# Reading a nanobody interface on a Xanthomonas immunity protein

The target is an Immunity protein 35 domain-containing protein from Xanthomonas. The site is a face of β-strands and the loops around it, and the binder is a nanobody (VHH).

Target sequence: MDDILKSLRADVDNQESDDGYFSLGFLIDQERAGLPYNIGLCRDEIEDPGCLYIEADDQIHGFATRRARYAFNGNVLAIELLDDHVFHWTGSKVVKIIVPEGQAQQVAACVASMFSGIGG

Starting nanobody: QVQLVETGGGLVQPGGSLRLSCTASGFLLFLSNTYWVRQAPGKGLEWLSEIRAFNGKTSYADSVKGRFTISRDNAKNTLYLQMNSLQPDDTAVYFCAKAKRRRSILDPENAYWGQGTQVTVSS

Here is the predicted structure of the unmutated complex.
């Protein structure tokens, strides 16, 4: 039902105070067929304020949303889309990503900022 | 840890085509703005093309517009430059690059660079 992905590595790029841009990307372990190779989220408060951009695999699957929420428990990140978008490989509105334990704190700080003001 | 490796250079006749590749490691390519730049013998660096993080919007220097195409394969973590209608003036070492700071214009002192690949256009 919900898609659960193991991330081999998270790439975290935090916002500096006057930059307005940050991103978070996950390289996905290809444990089985049909998984995305990578998932990225970014936020650009100068070019697209109040908007979270999400992309998996290729820009043709990318979309911007103002309505999404997250939960982060231990090293598992869950993302839920609250608008009409879906994740392209499942058609689901929910994905769970198992983050490398050594990166959990770094990712947690980034997602808190990433989802600020995004419907939840 | 960030590494960029260019391949695909060589000798080609005027009017010919080449496709350059740049394989990235240590970062996911699509999270960054990335660039092709060249340096002709005895000249400075010349910015050629950019592909933007995520949305993949492209831009080109006037000198190559319509002849060169930048693209990206996220699954292979590889940047490409398709070069058509090559002329002797295109002879140069070609580099791919990633800016260290996200909003800065590409600054040679604040960028990661590959070692470059030689392209020679000669009859």
């Amino acid at each position: 039902m919900d898609d659960i992905l193991k991330s081999l590595r998270a790439d975290v790029d935090n916002q500096e105070s006057d930059d307005g841009y940050f991103s978070l990307g996950f390289l996905i372990d290809q444990e089985r067929a049909g998984l995305p190779y990578n998932i990225g989220l970014c936020r650009d408060e100068i070019e697209d304020p109040g908007c979270l951009y999400i992309e998996a695999d290729d820009q043709i699957h990318g979309f911007a949303t103002r309505r999404a929420r997250y939960a982060f428990n231990g090293n598992v990140l869950a993302i839920e889309l609250l608008d009409d978008h879906v994740f392209h490989w499942t058609g689901s509105k929910v994905v769970k990503i198992i983050v490398p334990e050594g990166q959990a704190q770094q990712v947690a700080a980034c997602v808190a900022s990433m989802f600020s003001g995004i419907g939840g | 840890q960030v590494q960029l490796v260019e391949t695909g250079g060589g000798l080609v006749q005027p009017g010919g085509s080449l496709r350059l590749s740049c394989t990235a490691s240590g970062f996911l390519l699509f999270l960054s703005n990335t660039y092709w730049v060249r340096q002709a013998p005895g000249k400075g660096l010349e910015w050629l093309s950019e592909i933007r993080a995520f949305n993949g919007k492209t831009s080109y220097a006037d000198s190559v517009k319509g002849r060169f195409t930048i693209s990206r394969d996220n699954a292979k973590n590889t940047l490409y430059l398709q070069m058509n209608s090559l002329q002797p003036d295109d002879t140069a070492v070609y580099f791919c690059a990633k800016a260290k700071r996200r909003r800065s214009i590409l600054d040679p002192e604040n960028a990661y660079w590959g070692q470059g690949t030689q392209v020679t256009v000669s009859s």

Residues are numbered sequentially along each chain, not by an antibody scheme. All structures and outcomes here are computed predictions, so real binding may differ. Each variant is made from the best design so far and compared with it.

## CDR3 and the target's acidic loops

The first variant is R101G/R103Y. In the starting nanobody, R101 has no steady contact with the target, while R103 forms a salt bridge with target D44 and rests against I46. Predicted affinity decreases. The variant cannot be placed on the target with confidence, so its new contacts are unknown, and this result alone cannot separate the two substitutions.

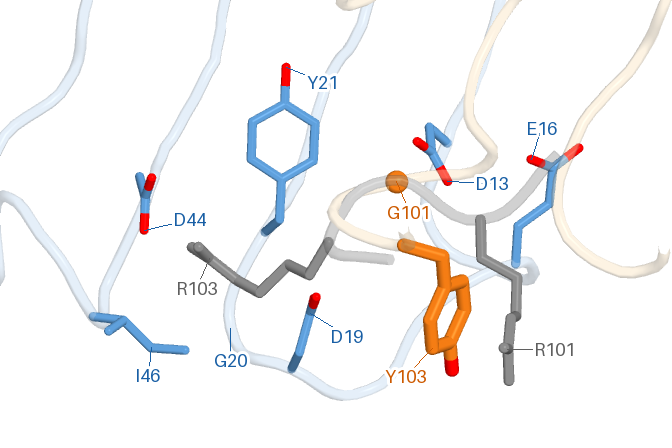
R101G/R103Y near target D19, Y21, D44 and I46, with old side chains in gray, new ones in orange and target residues in blue. These views use one predicted model apiece and draw its polar contacts as dashes; only those that persist from model to model count as bonds in the text.

## CDR1, CDR2 and CDR3 around the strand face

F30Y/F54K changes two binder rings. F30 lies against target N38, G40 and E55, and F54 covers target S23, G40, L41, C42, Y53 and E55. This variant is a poorer predicted binder, and no reliable binding orientation emerges. Putting a charged lysine where a nonpolar ring was packed is a plausible cost, though the added hydroxyl at position 30 could also contribute.

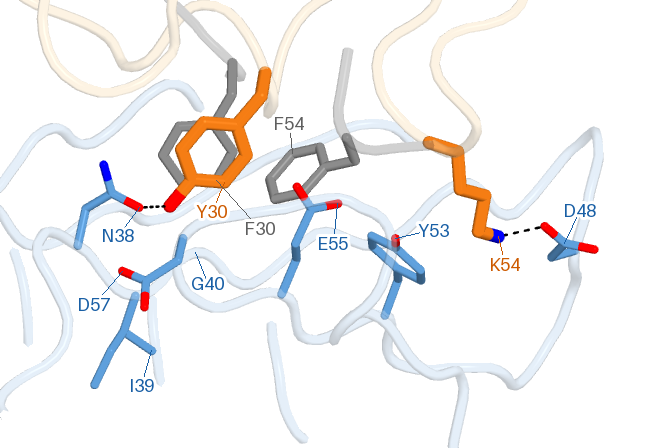
F30Y/F54K with target N38, G40, D48, Y53 and E55.

Next is R103Y alone, replacing the CDR3 arginine that meets target D44 and I46. It scores below the starting design, again without a trustworthy placement. The tyrosine is therefore enough to do harm without R101G, perhaps because its bulky ring fits poorly beside this loop.

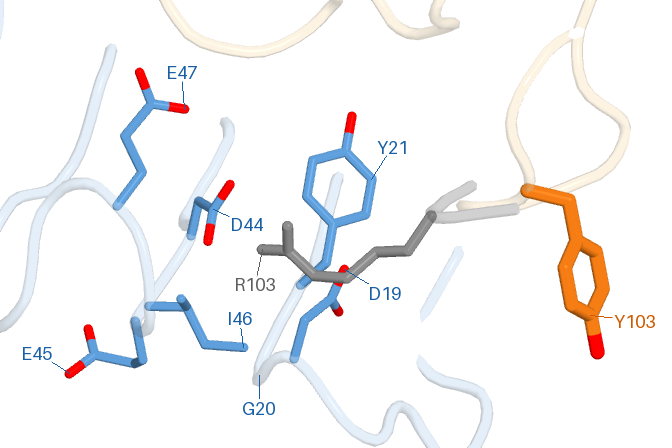
R103Y beside target D44, E45, I46 and E47.

L31F enlarges a CDR1 leucine that touches target D11 and G25. The result is expected to be a much weaker binder. There is no dependable complex to inspect, but one possibility is that the leucine sits too close to the strands to leave room for a rigid ring.

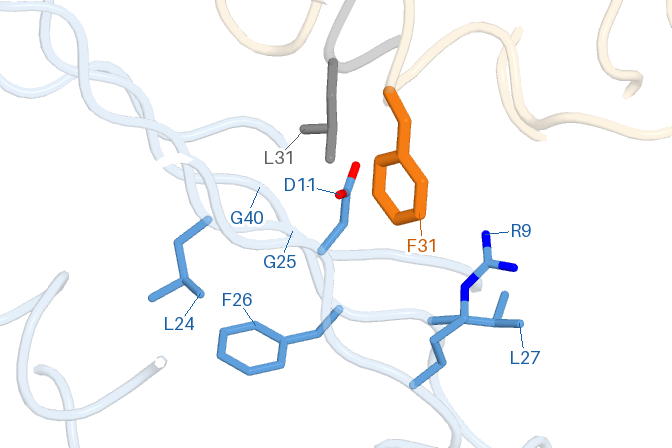
L31F with target D11, G25, F26 and G40.

In CDR2, N55G removes a side chain that only grazes target E55 and Q59. Predicted affinity increases, and this becomes the best design so far. The glycine itself just brushes target Y53, but other binder residues rearrange. L31 gives up target D11, reaches G40 and makes a backbone hydrogen bond to Y21. Binder R52 gains a salt bridge with target D44, while L28 loses target F26 and F54 loses target G40. Removing a poorly engaged asparagine may let the loops settle more favorably.

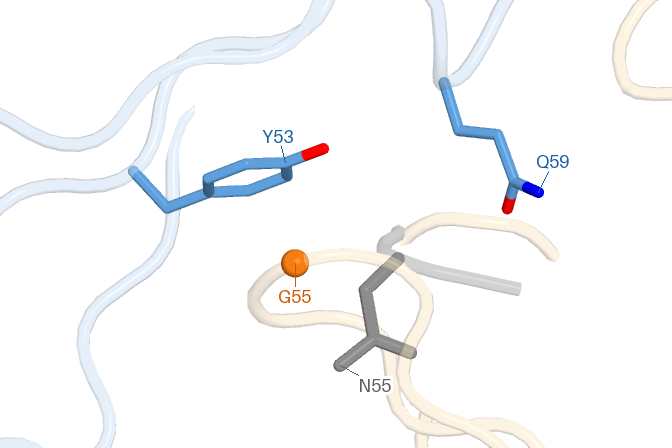
N55G near target Y53 and Q59.

With G55 in place, L28F alters the CDR1 leucine that lies against target D11 and G25 and has a backbone hydrogen bond to D11. It scores below the best design so far. The ring spreads over target R9, D11, G25, F26 and L27, but the hydrogen bond disappears and the nanobody shifts. Binder L31 also loses its hydrogen bond to target Y21, and F30 trades target E55 for I39. The broader packing probably does not repay the disturbance to CDR1.

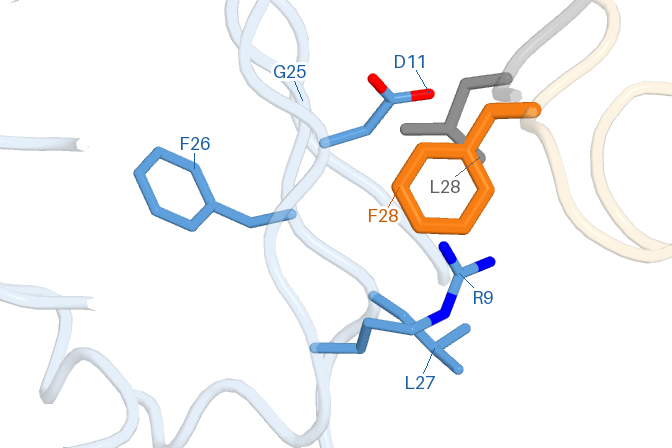
L28F against target R9, D11, G25, F26 and L27.

## The binder loops along the acidic rim

R102K keeps the charge of a CDR3 arginine that forms salt bridges with target D44 and E47, touches D19 and I46, and makes a backbone hydrogen bond to D19. Predicted affinity is essentially unchanged, and the substitution is not kept. The lysine finds no steady partner, while binder A75 picks up target Y37. The arginine's contacts may be worth less than they appear.

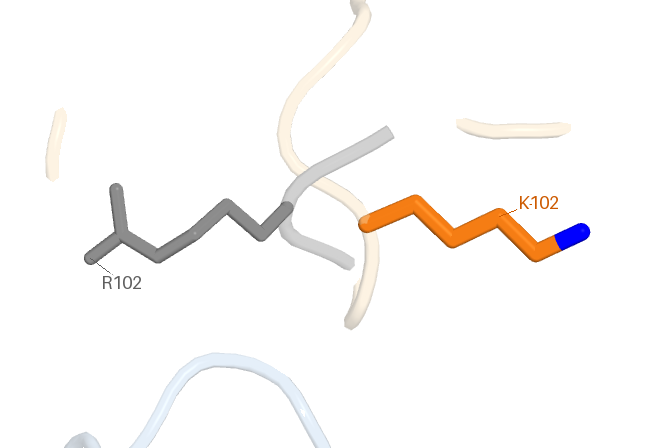
R102K, with the old binder laid onto the new pose and no target residue close enough to draw.

T34M/G55R pairs a CDR1 position that has no steady target contact with the CDR2 glycine that brushes target Y53. This variant is expected to be a stronger binder, and both substitutions are carried forward. M34 still makes no steady contact, whereas R55 lies against target Y53 and forms a salt bridge with D48. Binder R52 and K57 gain salt bridges with target E47, and framework N74 gains a backbone hydrogen bond to target N38. Arginine seems well suited here, with a long stem for the ring and a positive tip for the carboxylate. An indirect contribution from M34 remains possible.

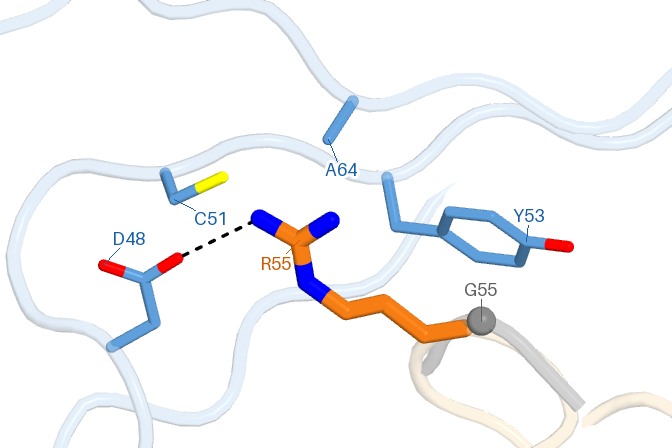
G55R with target D48, C51, Y53 and A64.

In this new background, binder R102 touches target D19 and Y21, keeps its backbone hydrogen bond to D19 and pairs with D44. R102I scores about level with it and is not adopted. The isoleucine sits against target E16 and Y21 with a backbone hydrogen bond to E16, and binder R103 now bonds to the backbone of target D19. These replacements may offset the lost salt bridge.

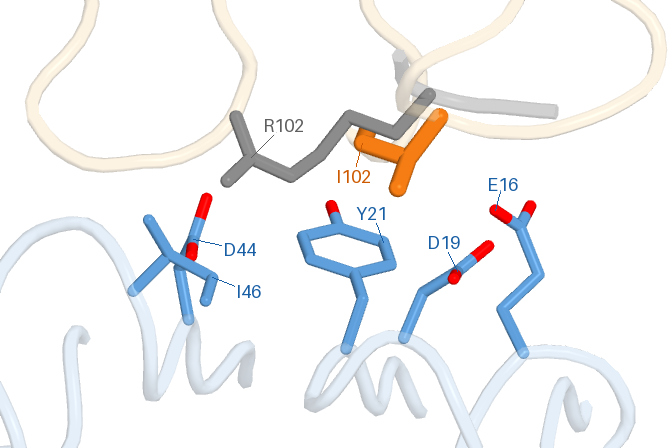
R102I among target E16, D19, Y21 and D44.

F30T/R55Y replaces both the binder ring on target N38, G40 and E55 and the arginine on target D48 and Y53. Predicted affinity decreases sharply. T30 hydrogen-bonds to target E55, and Y55 stays against target Y53 with a backbone hydrogen bond to Q59. The D48 salt bridge is gone, however, and the nanobody moves, with L31 losing its bond to target Y21. Lost packing at position 30, lost charge at 55, or both could be responsible.

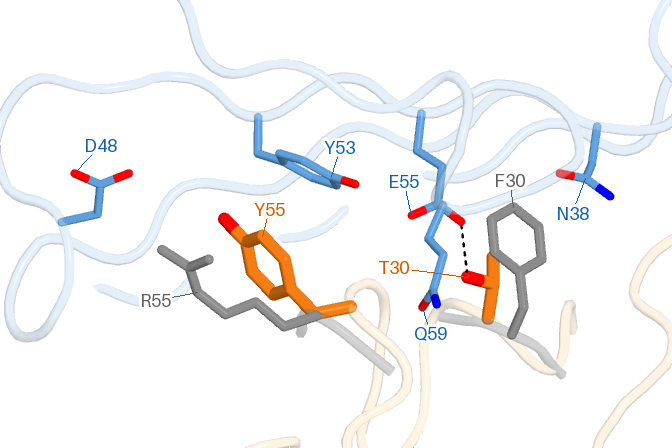
F30T/R55Y near target N38, D48, Y53, E55 and Q59, with the old binder laid onto the new pose.

K57T shortens a CDR2 lysine that leans on target E47 and forms a salt bridge with it. The variant is a comparable predicted binder, and K57 stays. Threonine hardly reaches E47, which suggests that this salt bridge is dispensable, possibly because binder R52 also pairs with that glutamate.

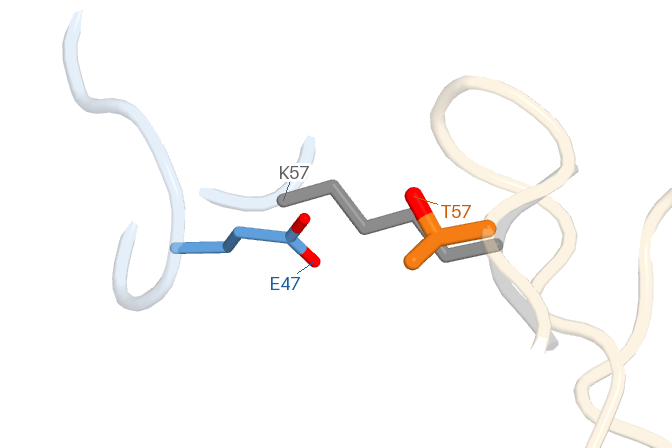
K57T beside target E47.

## CDR2 at target D48 and Y53

R55M/G56I changes adjacent binder residues: the arginine that engages target D48 and Y53, and a glycine that skims target Y53 and Q59. It scores far below the best design so far. M55 keeps the Y53 contact without the salt bridge, and I56 meets target Q59. Binder F54 moves from target R43 and D44 toward G40 and L41. The missing charge may matter, and a β-branched residue in place of glycine may also restrict the loop's shape.

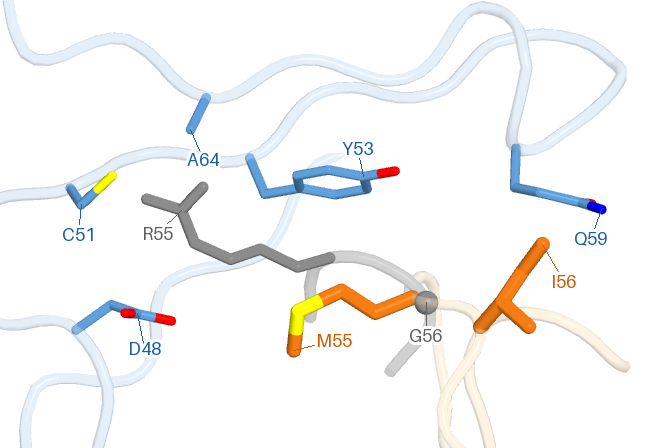
R55M/G56I with target D48, C51, Y53 and Q59.

R55L alone puts a leucine in place of the arginine that spans target D48 and Y53. A weaker binder is expected. Leucine still rests on Y53 but cannot pair with D48, and contacts elsewhere hold steady. This points to the salt bridge as a contribution that hydrophobic packing does not replace.

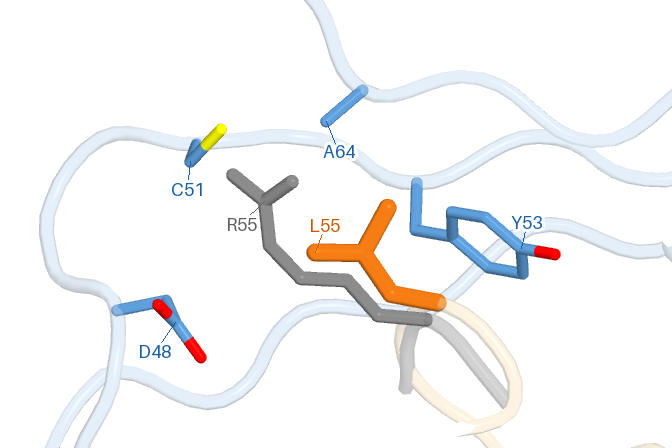
R55L near target D48, C51, Y53 and A64.

## CDR3 and CDR2 around target D19, Y21 and the D44 loop

R102Y introduces a ring where the binder's arginine contacts target D19, Y21 and D44. Predicted affinity holds about steady, so R102 is retained. The tyrosine lies against Y21 and D44 and hydrogen-bonds to D44, while binder R103 takes up contact with target D19. A neutral hydrogen bond and some local rearrangement appear to be sufficient here.

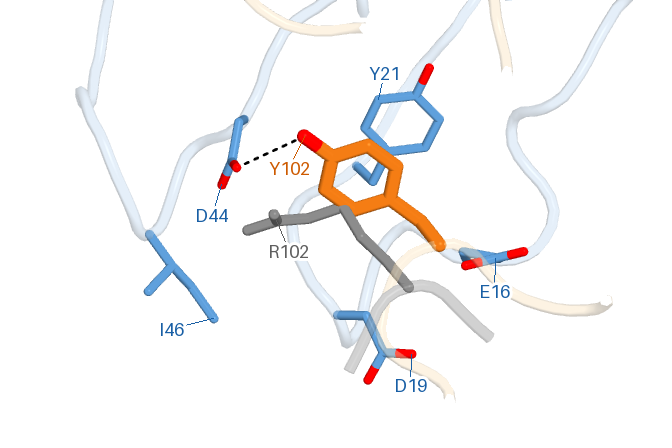
R102Y with target D19, Y21, D44 and I46.

R55N restores the starting residue in place of the arginine on target D48 and Y53, leaving M34 as the only change from the original nanobody. It is a far poorer predicted binder than the best design so far. Asparagine scarcely reaches Y53, binder K57 loses its salt bridge with target E47, F54 loses target D44, and R102 no longer packs against target D19. M34 alone evidently cannot sustain the gain. Asparagine probably fares worse than leucine because it supplies neither charge nor useful packing.

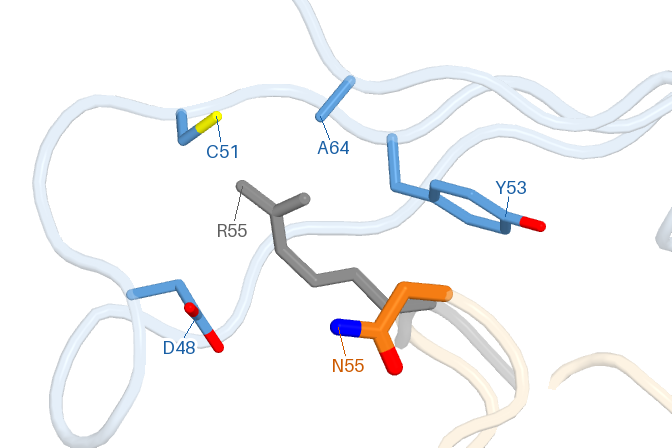
R55N beside target D48, C51, Y53 and A64.

R103H replaces the CDR3 arginine that pairs with target D44 and touches I46. The two designs score about the same, and the arginine stays. Histidine rests on target D19 instead, and binder R102 loses its packing there. The salt bridge from position 103 thus seems unnecessary in this background. The earlier cost of tyrosine could reflect its larger size or the different CDR2 of the starting design; the contacts do not settle which.

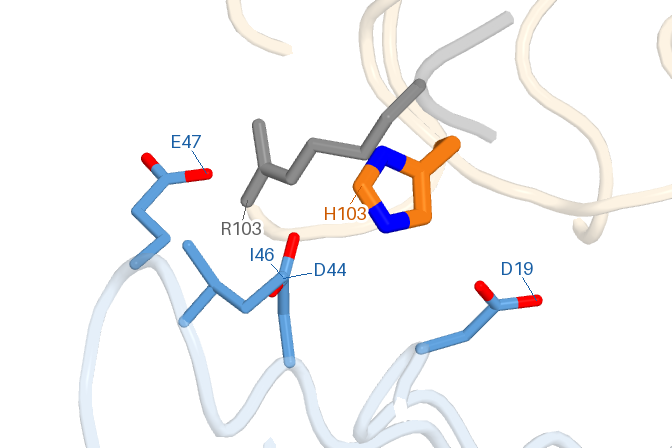
R103H with target D19, D44, I46 and E47.

K57S/R102Y removes two binder charges together: the lysine paired with target E47 and the arginine at target D19, Y21 and D44. There is no appreciable change in predicted affinity, and neither substitution is kept. S57 has no steady contact, while Y102 touches target Y21 and hydrogen-bonds to D44. Binder R52 also loses its salt bridge with target E47, so pairing with that glutamate may simply matter little. New packing of L28 on target L27 and N38, and of F54 on target S23, could also compensate.

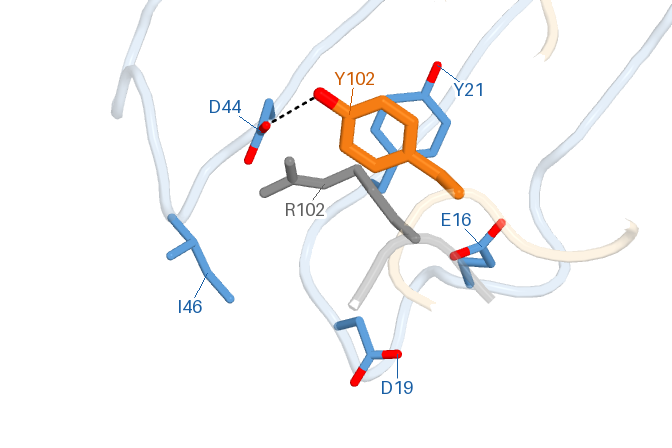
R102Y near target E16, D19, Y21 and D44.

R102Q puts a neutral amide in place of that same arginine at target D19, Y21 and D44. It is expected to bind about equally well and is not carried forward. Glutamine keeps only the Y21 contact, and binder F30 gains target I39. Together with lysine, isoleucine and tyrosine, it suggests that position 102 has little chemical preference.

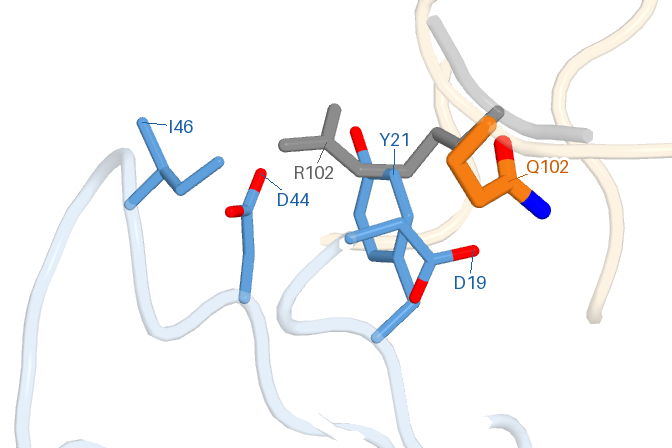
R102Q with target D19, Y21, D44 and I46.

## The whole interface

The best design overall is T34M/N55R relative to the start, with position 55 reached by way of glycine. It is a far better predicted binder than the starting nanobody, although its modelled interface is only moderately confident.

Final nanobody: QVQLVETGGGLVQPGGSLRLSCTASGFLLFLSNMYWVRQAPGKGLEWLSEIRAFRGKTSYADSVKGRFTISRDNAKNTLYLQMNSLQPDDTAVYFCAKAKRRRSILDPENAYWGQGTQVTVSS

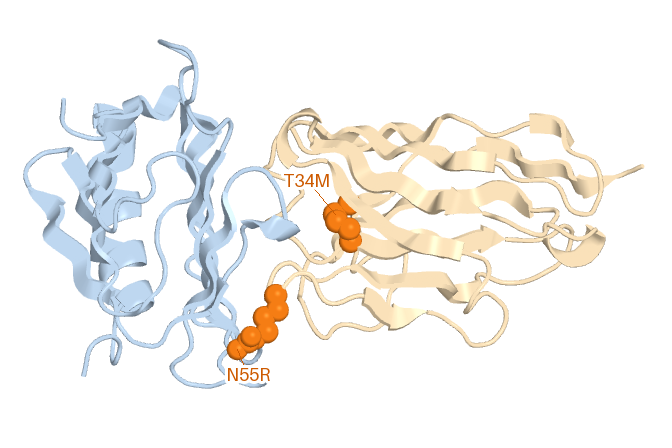
The final complex, with the target in pale blue, the binder in pale orange and the side chains changed by T34M/N55R as orange spheres.

The predictions most clearly favor a long, positively charged side chain at binder position 55, where arginine lies on target Y53 and reaches D48. Leucine is a poorer substitute and asparagine much poorer. Beside it, binder F54 covers the target patch around C42, C51 and Y53, and R52 pairs with target D44 and E47, though R52 itself is never varied.

On the strand face, the predictions favor keeping leucines at binder positions 28 and 31, where they combine packing with backbone hydrogen bonds, and avoiding phenylalanine at either. They also support keeping binder F30, F54 and G56, with less certainty because each is changed only alongside another residue.

Positive charge is not equally useful everywhere on this acidic target. Binder positions 57 and 102 accept neutral residues, and 103 accepts histidine in the final background, though tyrosine there is unfavorable in the starting one. The favored binder keeps its nonpolar side chains fitted to the strands without added bulk and places an arginine where it can both pack on target Y53 and pair with D48.